# Mutating a minibinder against a Marinobacter glycosyl transferase domain protein

The target is the glycosyl transferase family 28 C-terminal domain-containing protein from Marinobacter.

Target sequence: MIFMTVGTQLAFDRLVRSLDAWVGPEQRYPAFAQIGRGEYLPEHISYDRYLDPEAYQKYLQAAQVVVGHCGIGTILSCNDQGIPVVVVPRRFDLGEHRNDHQIATARQVESRGLARVVYDESQLGAVLEEVLSGEQRPEAYHKERDRLARNLNRTVNRFLGTAGELS

Starting binder sequence: GFSFYLNFGPIVVKGELPPGEVLEGVENVEDVEDKNVNIALKLYQELRKAAEEDKKKSKSKRFKDIIELIIDHYDDMIEELKKRQ

Here is the predicted structure of the unmutated complex.
Amino acid sequence: MIFMTVGTQLAFDRLVRSLDAWVGPEQRYPAFAQIGRGEYLPEHISYDRYLDPEAYQKYLQAAQVVVGHCGIGTILSCNDQGIPVVVVPRRFDLGEHRNDHQIATARQVESRGLARVVYDESQLGAVLEEVLSGEQRPEAYHKERDRLARNLNRTVNRFLGTAGELS
Amino acid sequence: GFSFYLNFGPIVVKGELPPGEVLEGVENVEDVEDKNVNIALKLYQELRKAAEEDKKKSKSKRFKDIIELIIDHYDDMIEELKKRQ
Repeated sequence: MIFMTVGTQLAFDRLVRSLDAWVGPEQRYPAFAQIGRGEYLPEHISYDRYLDPEAYQKYLQAAQVVVGHCGIGTILSCNDQGIPVVVVPRRFDLGEHRNDHQIATARQVESRGLARVVYDESQLGAVLEEVLSGEQRPEAYHKERDRLARNLNRTVNRFLGTAGELS
Repeated sequence: GFSFYLNFGPIVVKGELPPGEVLEGVENVEDVEDKNVNIALKLYQELRKAAEEDKKKSKSKRFKDIIELIIDHYDDMIEELKKRQ
């Protein structure tokens, strides 16, 4: 299946509409979309506004490809589980974000091979067909991920032990 | 109070000061309340430093690329929070 997620804080109707149109009335491919605050309600794909963590992980693990905004959390989750991810960055000139930070992120993840990037949503379908025909999955890096998570958590806990002195 | 919750998918970082206000690991600093700007700035600076040190220990180019993406995210958060000081 295709799992789409746009995050929880900003609408992304352009992306949701693009996937919904590509799936179409013929139900081209099984898909589910997490649409957040979006005003566009899909006509051809199943959707919900928000997913609890267990539902999110269930969709993520069932996905053959993830379609998302260019958010760091989604990209990292997909890479950790070796799931192909296709991202569309939000654009400032379309009112989708307060700046073009996601375009900068998109260039970095594309150059490092961490995601496929679609800048023009009219190309989304062609990229999805290409990705869905492939079966390559990168190897996991769980040991190094766990080390990083421990180091960051230690930093937060040490910092919070001193935060009361700063207030 | 002040709480911190950062969720990069498989990497979950959280801490809590009573009472439990949560500062999630968000893509946009707009979610950081004005009263928390200075604390959040210092926290992101410490997280960036820790991520840089972890990157030096990594033997995997693929994972170094992941850490660099995280560091870039922290740099963006730091820059935006500095504008609000």

Every structure and binding effect described here is predicted by computation, not measured.

## Trial 1: F63→V and L69→P

Problem. The starting binder is the first parent sequence. In its second helix, F63 packs against target Y141, E144, R145 and L148, and L69 against target I72, V109 and L114. After F63→V and L69→P, does it bind more or less avidly?

Solution. Less avidly, the prediction suggests, so neither mutation is kept. The binder cannot be placed reliably on the target. Proline may disrupt the helix and valine may leave a gap, but this trial cannot separate the two.

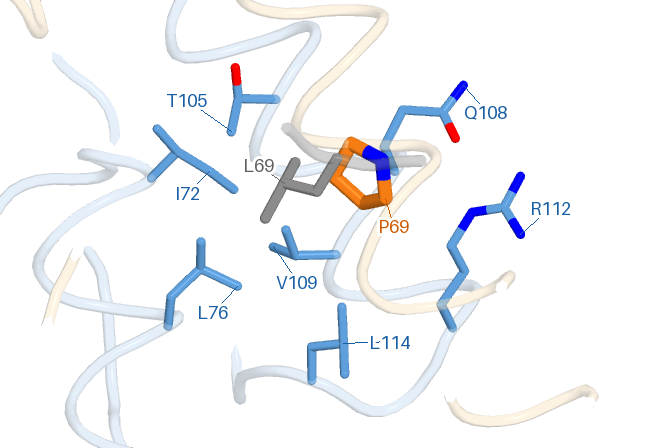
L69→P near target I72, V109 and L114, with the old side chain gray, the new one orange and target residues blue. Only one of the repeated predictions is pictured each time, with dashes for its possible hydrogen bonds; only those that persist from model to model count as bonds in the text.

## Trial 2: D54→I and E68→Q

Problem. Binder D54, in the first helix, forms a salt bridge with target R147, hydrogen-bonds to N151 and touches L148. Binder E68, in the second, pairs with target R112. After D54→I and E68→Q, how well does the design bind?

Solution. It is predicted to bind less well, and the parent sequence stands. I54 touches target L148 and N151, and Q68 touches target R112. Both salt bridges and the hydrogen bond vanish, probably outweighing a new hydrogen bond from binder R62 to the backbone of target E139.

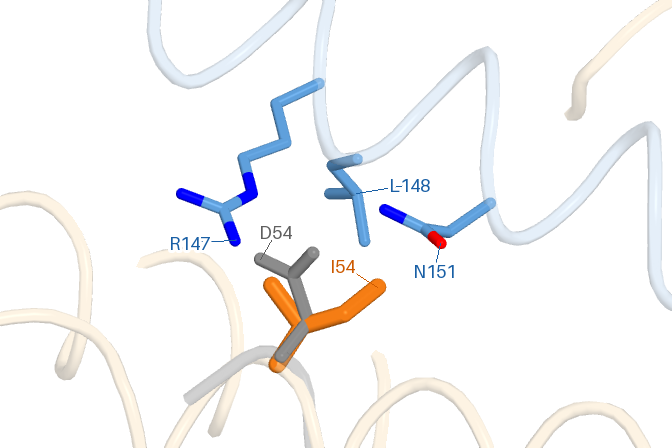
D54→I beside target R147, L148 and N151.

## Trial 3: L69→P

Problem. Binder L69 rests on the hydrophobic target residues I72, V109 and L114. What does L69→P alone do to affinity?

Solution. Predicted affinity decreases, and the mutation is dropped. No dependable complex emerges. Proline lacks the amide hydrogen used in helical hydrogen bonds, so it probably distorts the second helix while also removing leucine's packing.

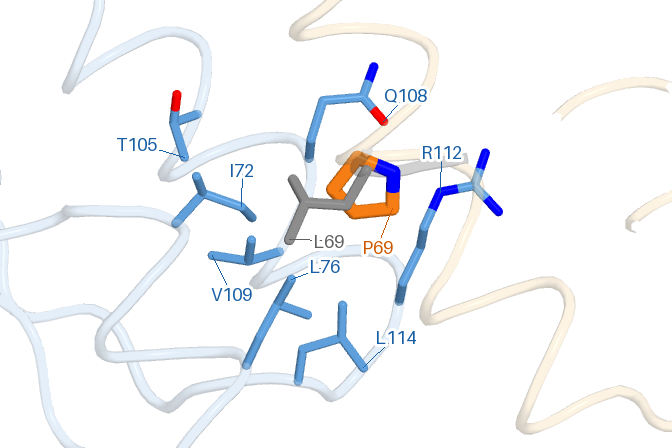
L69→P among target I72, L76, V109 and L114.

## Trial 4: V29→D and D54→F

Problem. Binder loop residue V29 grazes target R98, while D54 bonds with target R147 and N151. How would you characterise the effect of V29→D and D54→F?

Solution. Unfavourable: modelled binding suffers, and both are discarded. Binder D29 and D31 gain salt bridges to target R90 and R98, respectively, while F54 lies against target R147 and L148. The new loop contacts may not repay the loss of D54's polar bonds.

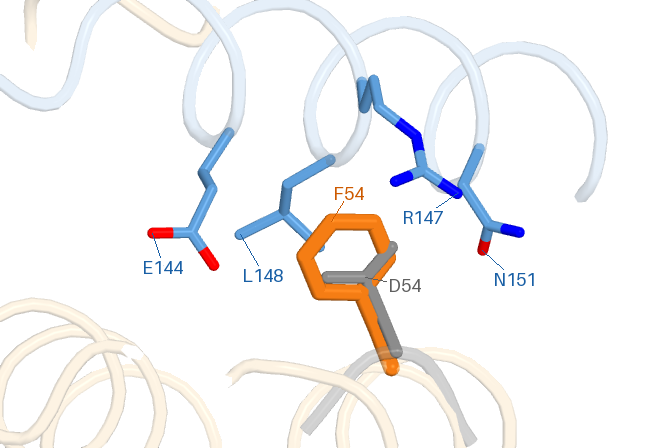
D54→F with target E144, R147, L148 and N151.

## Trial 5: L17→T and I66→L

Problem. Binder loop residue L17 touches target L160, and I66, in the second helix, meets target L76, N79, L114 and Y141. Would the variant with L17→T and I66→L bind less well than the parent sequence?

Solution. No, it is expected to bind about as well, and the parent sequence stays. L66 keeps the same partners, as suits a similarly sized hydrophobe. T17 makes no lasting contact, hinting that leucine contributes little there.

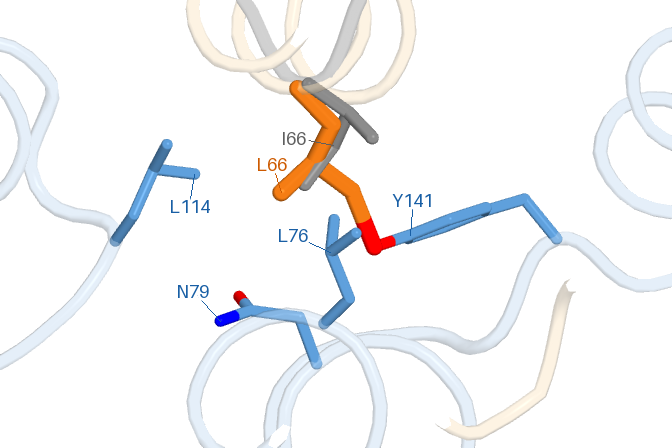
I66→L surrounded by target L76, N79, L114 and Y141.

## Trial 6: E68→A

Problem. Binder E68 forms a salt bridge with target R112. After E68→A, is binding more or less avid?

Solution. Apparently neither: computed binding looks unchanged, and E68 is retained. A68 still touches target R112 but cannot pair with its charge. The bridge seems dispensable, perhaps because water solvates both charges comparably well. This points to D54→I as the likelier liability in trial 2.

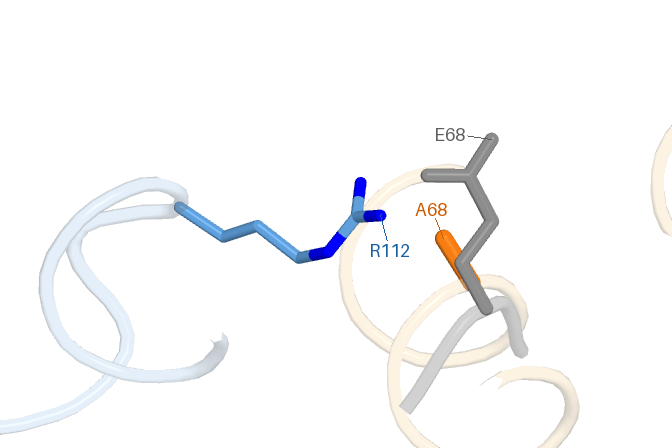
E68→A next to target R112.

## Trial 7: E30→I, S58→D and D72→A

Problem. In the binder's loops, E30 touches target R98 and S58 hydrogen-bonds to target E144. In its second helix, D72 touches target Q108. After E30→I, S58→D and D72→A, how well does it bind?

Solution. Probably better, according to the prediction, and all three enter the parent sequence. I30 only brushes target R98, A72 stays against target Q108, and D58 forms a salt bridge with target R147 despite the like charge of nearby E144. That bridge may help, but no mutation is tested alone.

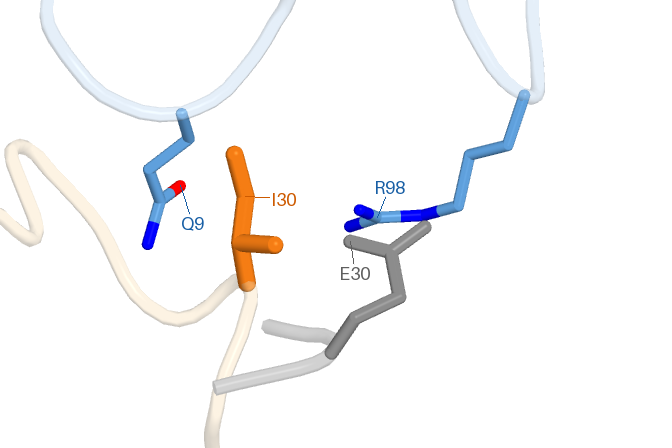
E30→I near target Q9 and R98.

## Trial 8: L43→F, A72→L and E80→R

Problem. On the binder's helices, L43, A72 and E80 touch target F159, Q108 and H101, respectively. How do L43→F, A72→L and E80→R affect affinity?

Solution. Computed affinity falls, and none is kept. F43 reaches target V156 and F159, L72 still meets target Q108, and R80 has no consistent partner. The binder shifts, separating its F8 from target I72 and its A50 from target T155. Added bulk may be displacing it.

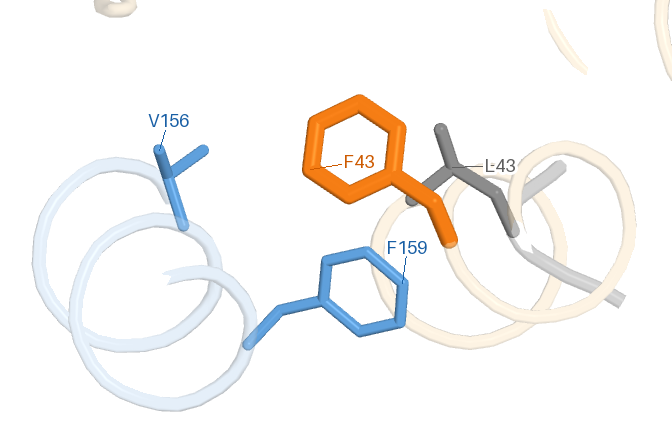
L43→F beside target V156 and F159.

## Trial 9: L69→P

Problem. The updated parent sequence still sets L69 against target I72, V109 and L114. How would you describe the effect of L69→P in this background?

Solution. Strongly unfavourable: predicted binding suffers greatly, so leucine stays. Again no bound arrangement can be trusted, suggesting that the mutations from trial 7 cannot compensate for a disrupted helix.

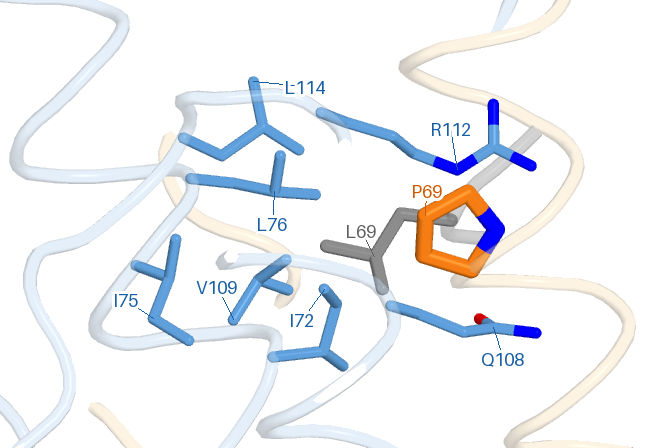
L69→P with target I72, I75, V109 and L114.

## Trial 10: F63→V

Problem. The ring of binder F63 lies among target Y141, E144, R145 and L148. Would the F63→V variant bind less well than the parent sequence?

Solution. Yes, it is predicted to, and phenylalanine remains. V63 reaches only target E144. Valine is probably too short to fill a site lined by a ring, a leucine and the carbon stems of charged side chains.

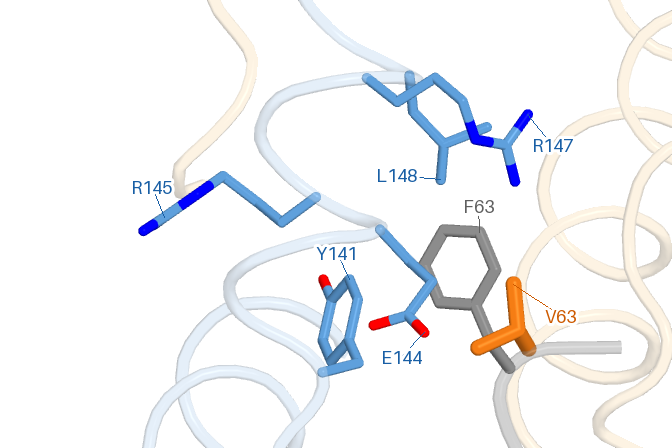
F63→V among target Y141, E144, R145 and L148.

## Trial 11: Y74→F

Problem. Binder Y74, in the second helix, makes only glancing contact with target L152. After Y74→F, does the design bind more or less avidly?

Solution. More avidly, as modelled, and F74 joins the parent sequence. Its ring settles against target L152, and binder L43 regains a contact with target V156 lost in trial 7. Removing the hydroxyl probably spares the cost of burying a polar group beside a hydrophobic surface.

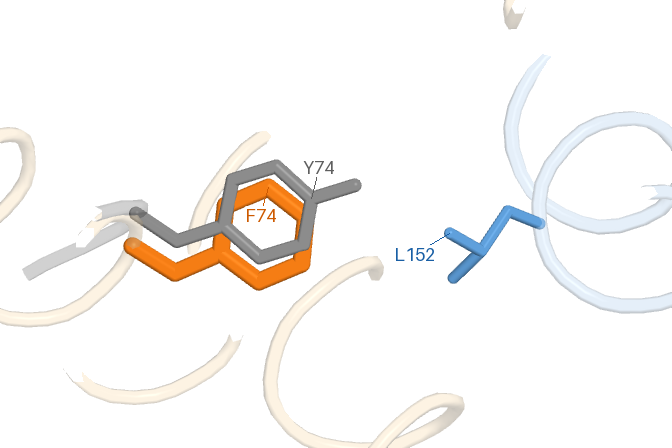
Y74→F next to target L152.

## Trial 12: L17→A and E21→V

Problem. Binder L17 touches target L160, while E21, in the binder's third strand, has no regular target partner. After L17→A and E21→V, how well does the design bind?

Solution. It is expected to bind better, and both are carried forward. A17 still touches target L160, V21 makes no stable contact, and binder L69 now also meets target Q108. These contacts do not clearly explain the gain, though valine's preference for strands might steady the fold.

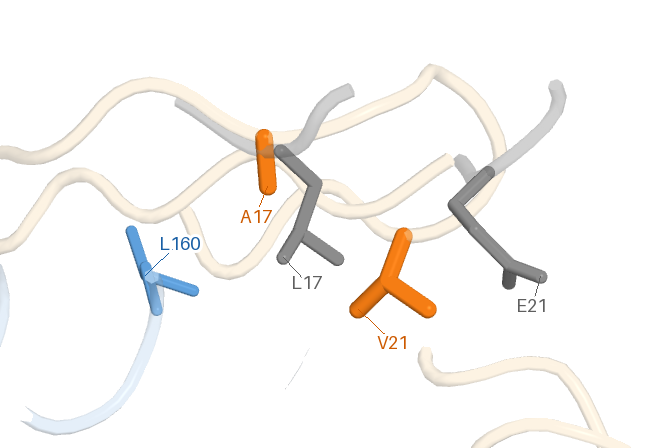
L17→A and E21→V, shown with target L160.

## Trial 13: L69→M, A72→Q and F74→V

Problem. Along the binder's second helix, L69 meets target Q108, V109 and L114, A72 meets target Q108, and F74 meets target L152. What do L69→M, A72→Q and F74→V do to affinity?

Solution. Predicted affinity drops sharply, and all are rejected. M69 adds contacts with target I72 and R112, but Q72 scarcely reaches target Q108, V74 loses target L152, and binder F8 leaves target L76. Lost aromatic packing is a plausible cause, though the mutations are not separated.

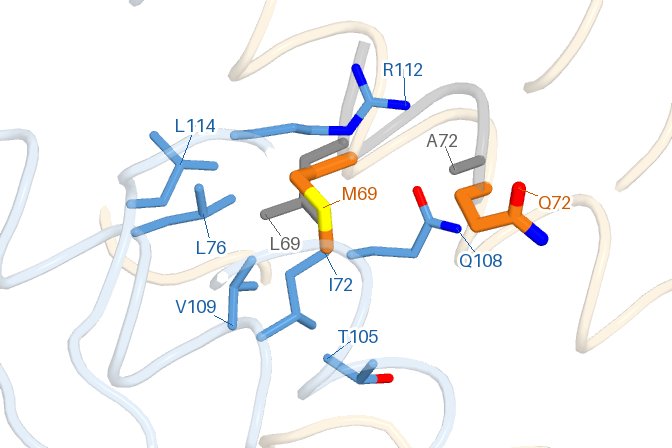
L69→M and A72→Q near target I72, Q108, V109, R112 and L114.

## Trial 14: I11→V

Problem. Binder I11, in the second strand, nestles against target R145, L148 and A149. How would you characterise the effect of I11→V?

Solution. Unfavourable: computed binding weakens, so isoleucine stays. V11 retains only target A149. Isoleucine's extra carbon apparently supplies the reach needed to pack along this target helix.

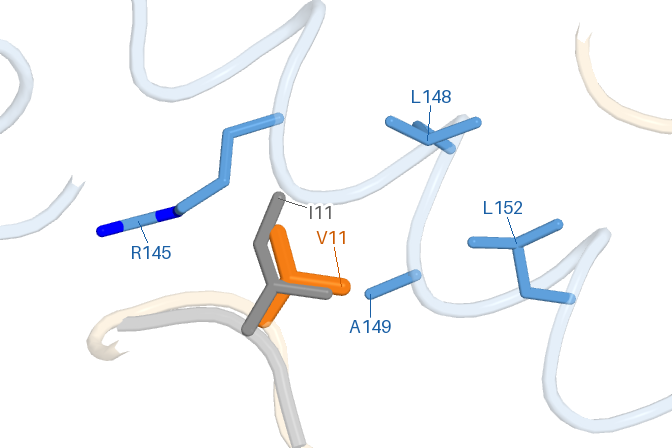
I11→V beside target R145, L148, A149 and L152.

## Trial 15: A50→G

Problem. Binder A50, in the first helix, sits against target T155. Would the A50→G variant bind less well than the parent sequence?

Solution. Yes, less well in the prediction, and alanine is retained. G50 merely skims target L152 and T155, and binder L47 also loses target T155. Glycine removes a packing methyl group and may loosen the helix.

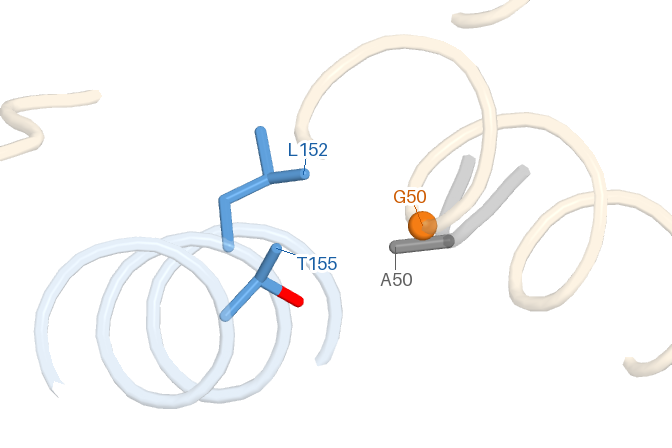
A50→G near target L152 and T155.

## Trial 16: D54→F and I67→Y

Problem. Binder D54 bonds with target R147 and N151, while I67, in the binder's second helix, grazes target R147 and L148. After D54→F and I67→Y, is binding more or less avid?

Solution. Far less avid, as computed, and neither is adopted. Both rings touch target L148, and F54 also meets target R147 and N151, without the salt bridge or hydrogen bond. Every variant replacing D54 fares worse, suggesting those bonds matter, although each carries a second mutation.

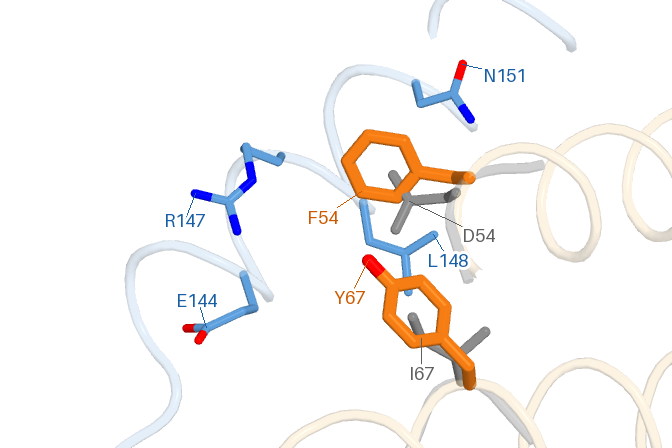
D54→F and I67→Y with target E144, R147, L148 and N151.

## Trial 17: G9→S, A51→L and R62→F

Problem. Binder loop residue G9 lightly touches target G73 and S77, as first-helix A51 does target L148 and L152. Binder R62, in the second helix, hydrogen-bonds to target N79 and touches P138 and Y141. After G9→S, A51→L and R62→F, how well does the design bind?

Solution. Much less well, by prediction, so the parent sequence stands. S9 gains backbone hydrogen bonding with target S77, and L51 presses against target L148 and L152. F62 contacts target N79, L114 and E139 through Y141, but loses the hydrogen bond. That loss, crowding by leucine or loop strain without glycine could each outweigh the added contacts.

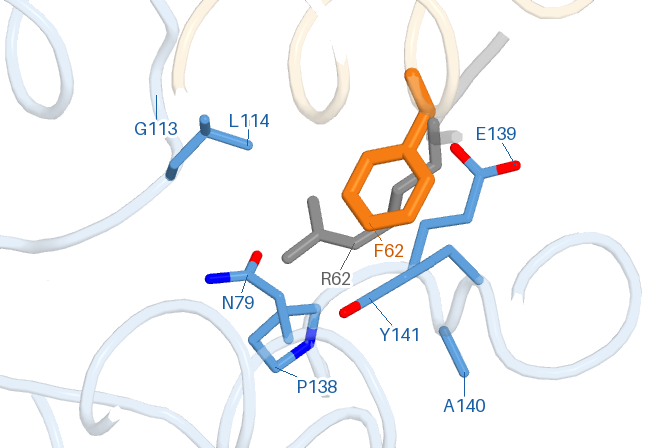
R62→F among target N79, L114, P138, E139 and Y141.

## The final design: L17→A, E21→V, E30→I, S58→D, D72→A and Y74→F

The best design combines the mutations of trials 7, 11 and 12. Its interface is confidently modelled, and it is predicted to bind far better than the start.

Final sequence: GFSFYLNFGPIVVKGEAPPGVVLEGVENVIDVEDKNVNIALKLYQELRKAAEEDKKKDKSKRFKDIIELIIAHFDDMIEELKKRQ

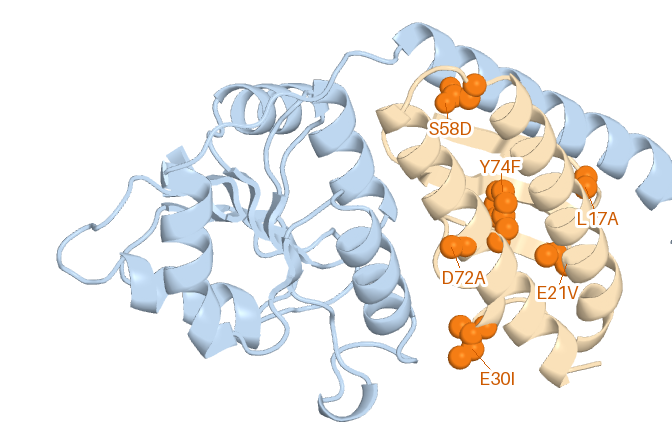
The final complex, with the target pale blue, the binder pale orange and side chains that differ from the start as orange spheres.

## What this target wants from a binder

The predictions favour closely fitted hydrophobic side chains along the target helix bearing L148, L152 and T155: isoleucine at binder position 11, alanine at 50, and phenylalanine at 63 and 74. They also favour an intact second helix presenting L69 to target V109 and L114.

Aspartates at binder positions 54 and 58 appear to suit target R147, although that evidence comes from combined mutations, as does the support for binder A17, V21, I30 and A72. Binder position 68 tolerates alanine, and 66 appears to accept leucine.

The predictions disfavour proline at binder position 69 and smaller side chains at 11, 50 or 63. Less certainly, they disfavour trading the polar bonds of binder D54 or R62 for hydrophobic bulk, even when new contacts form.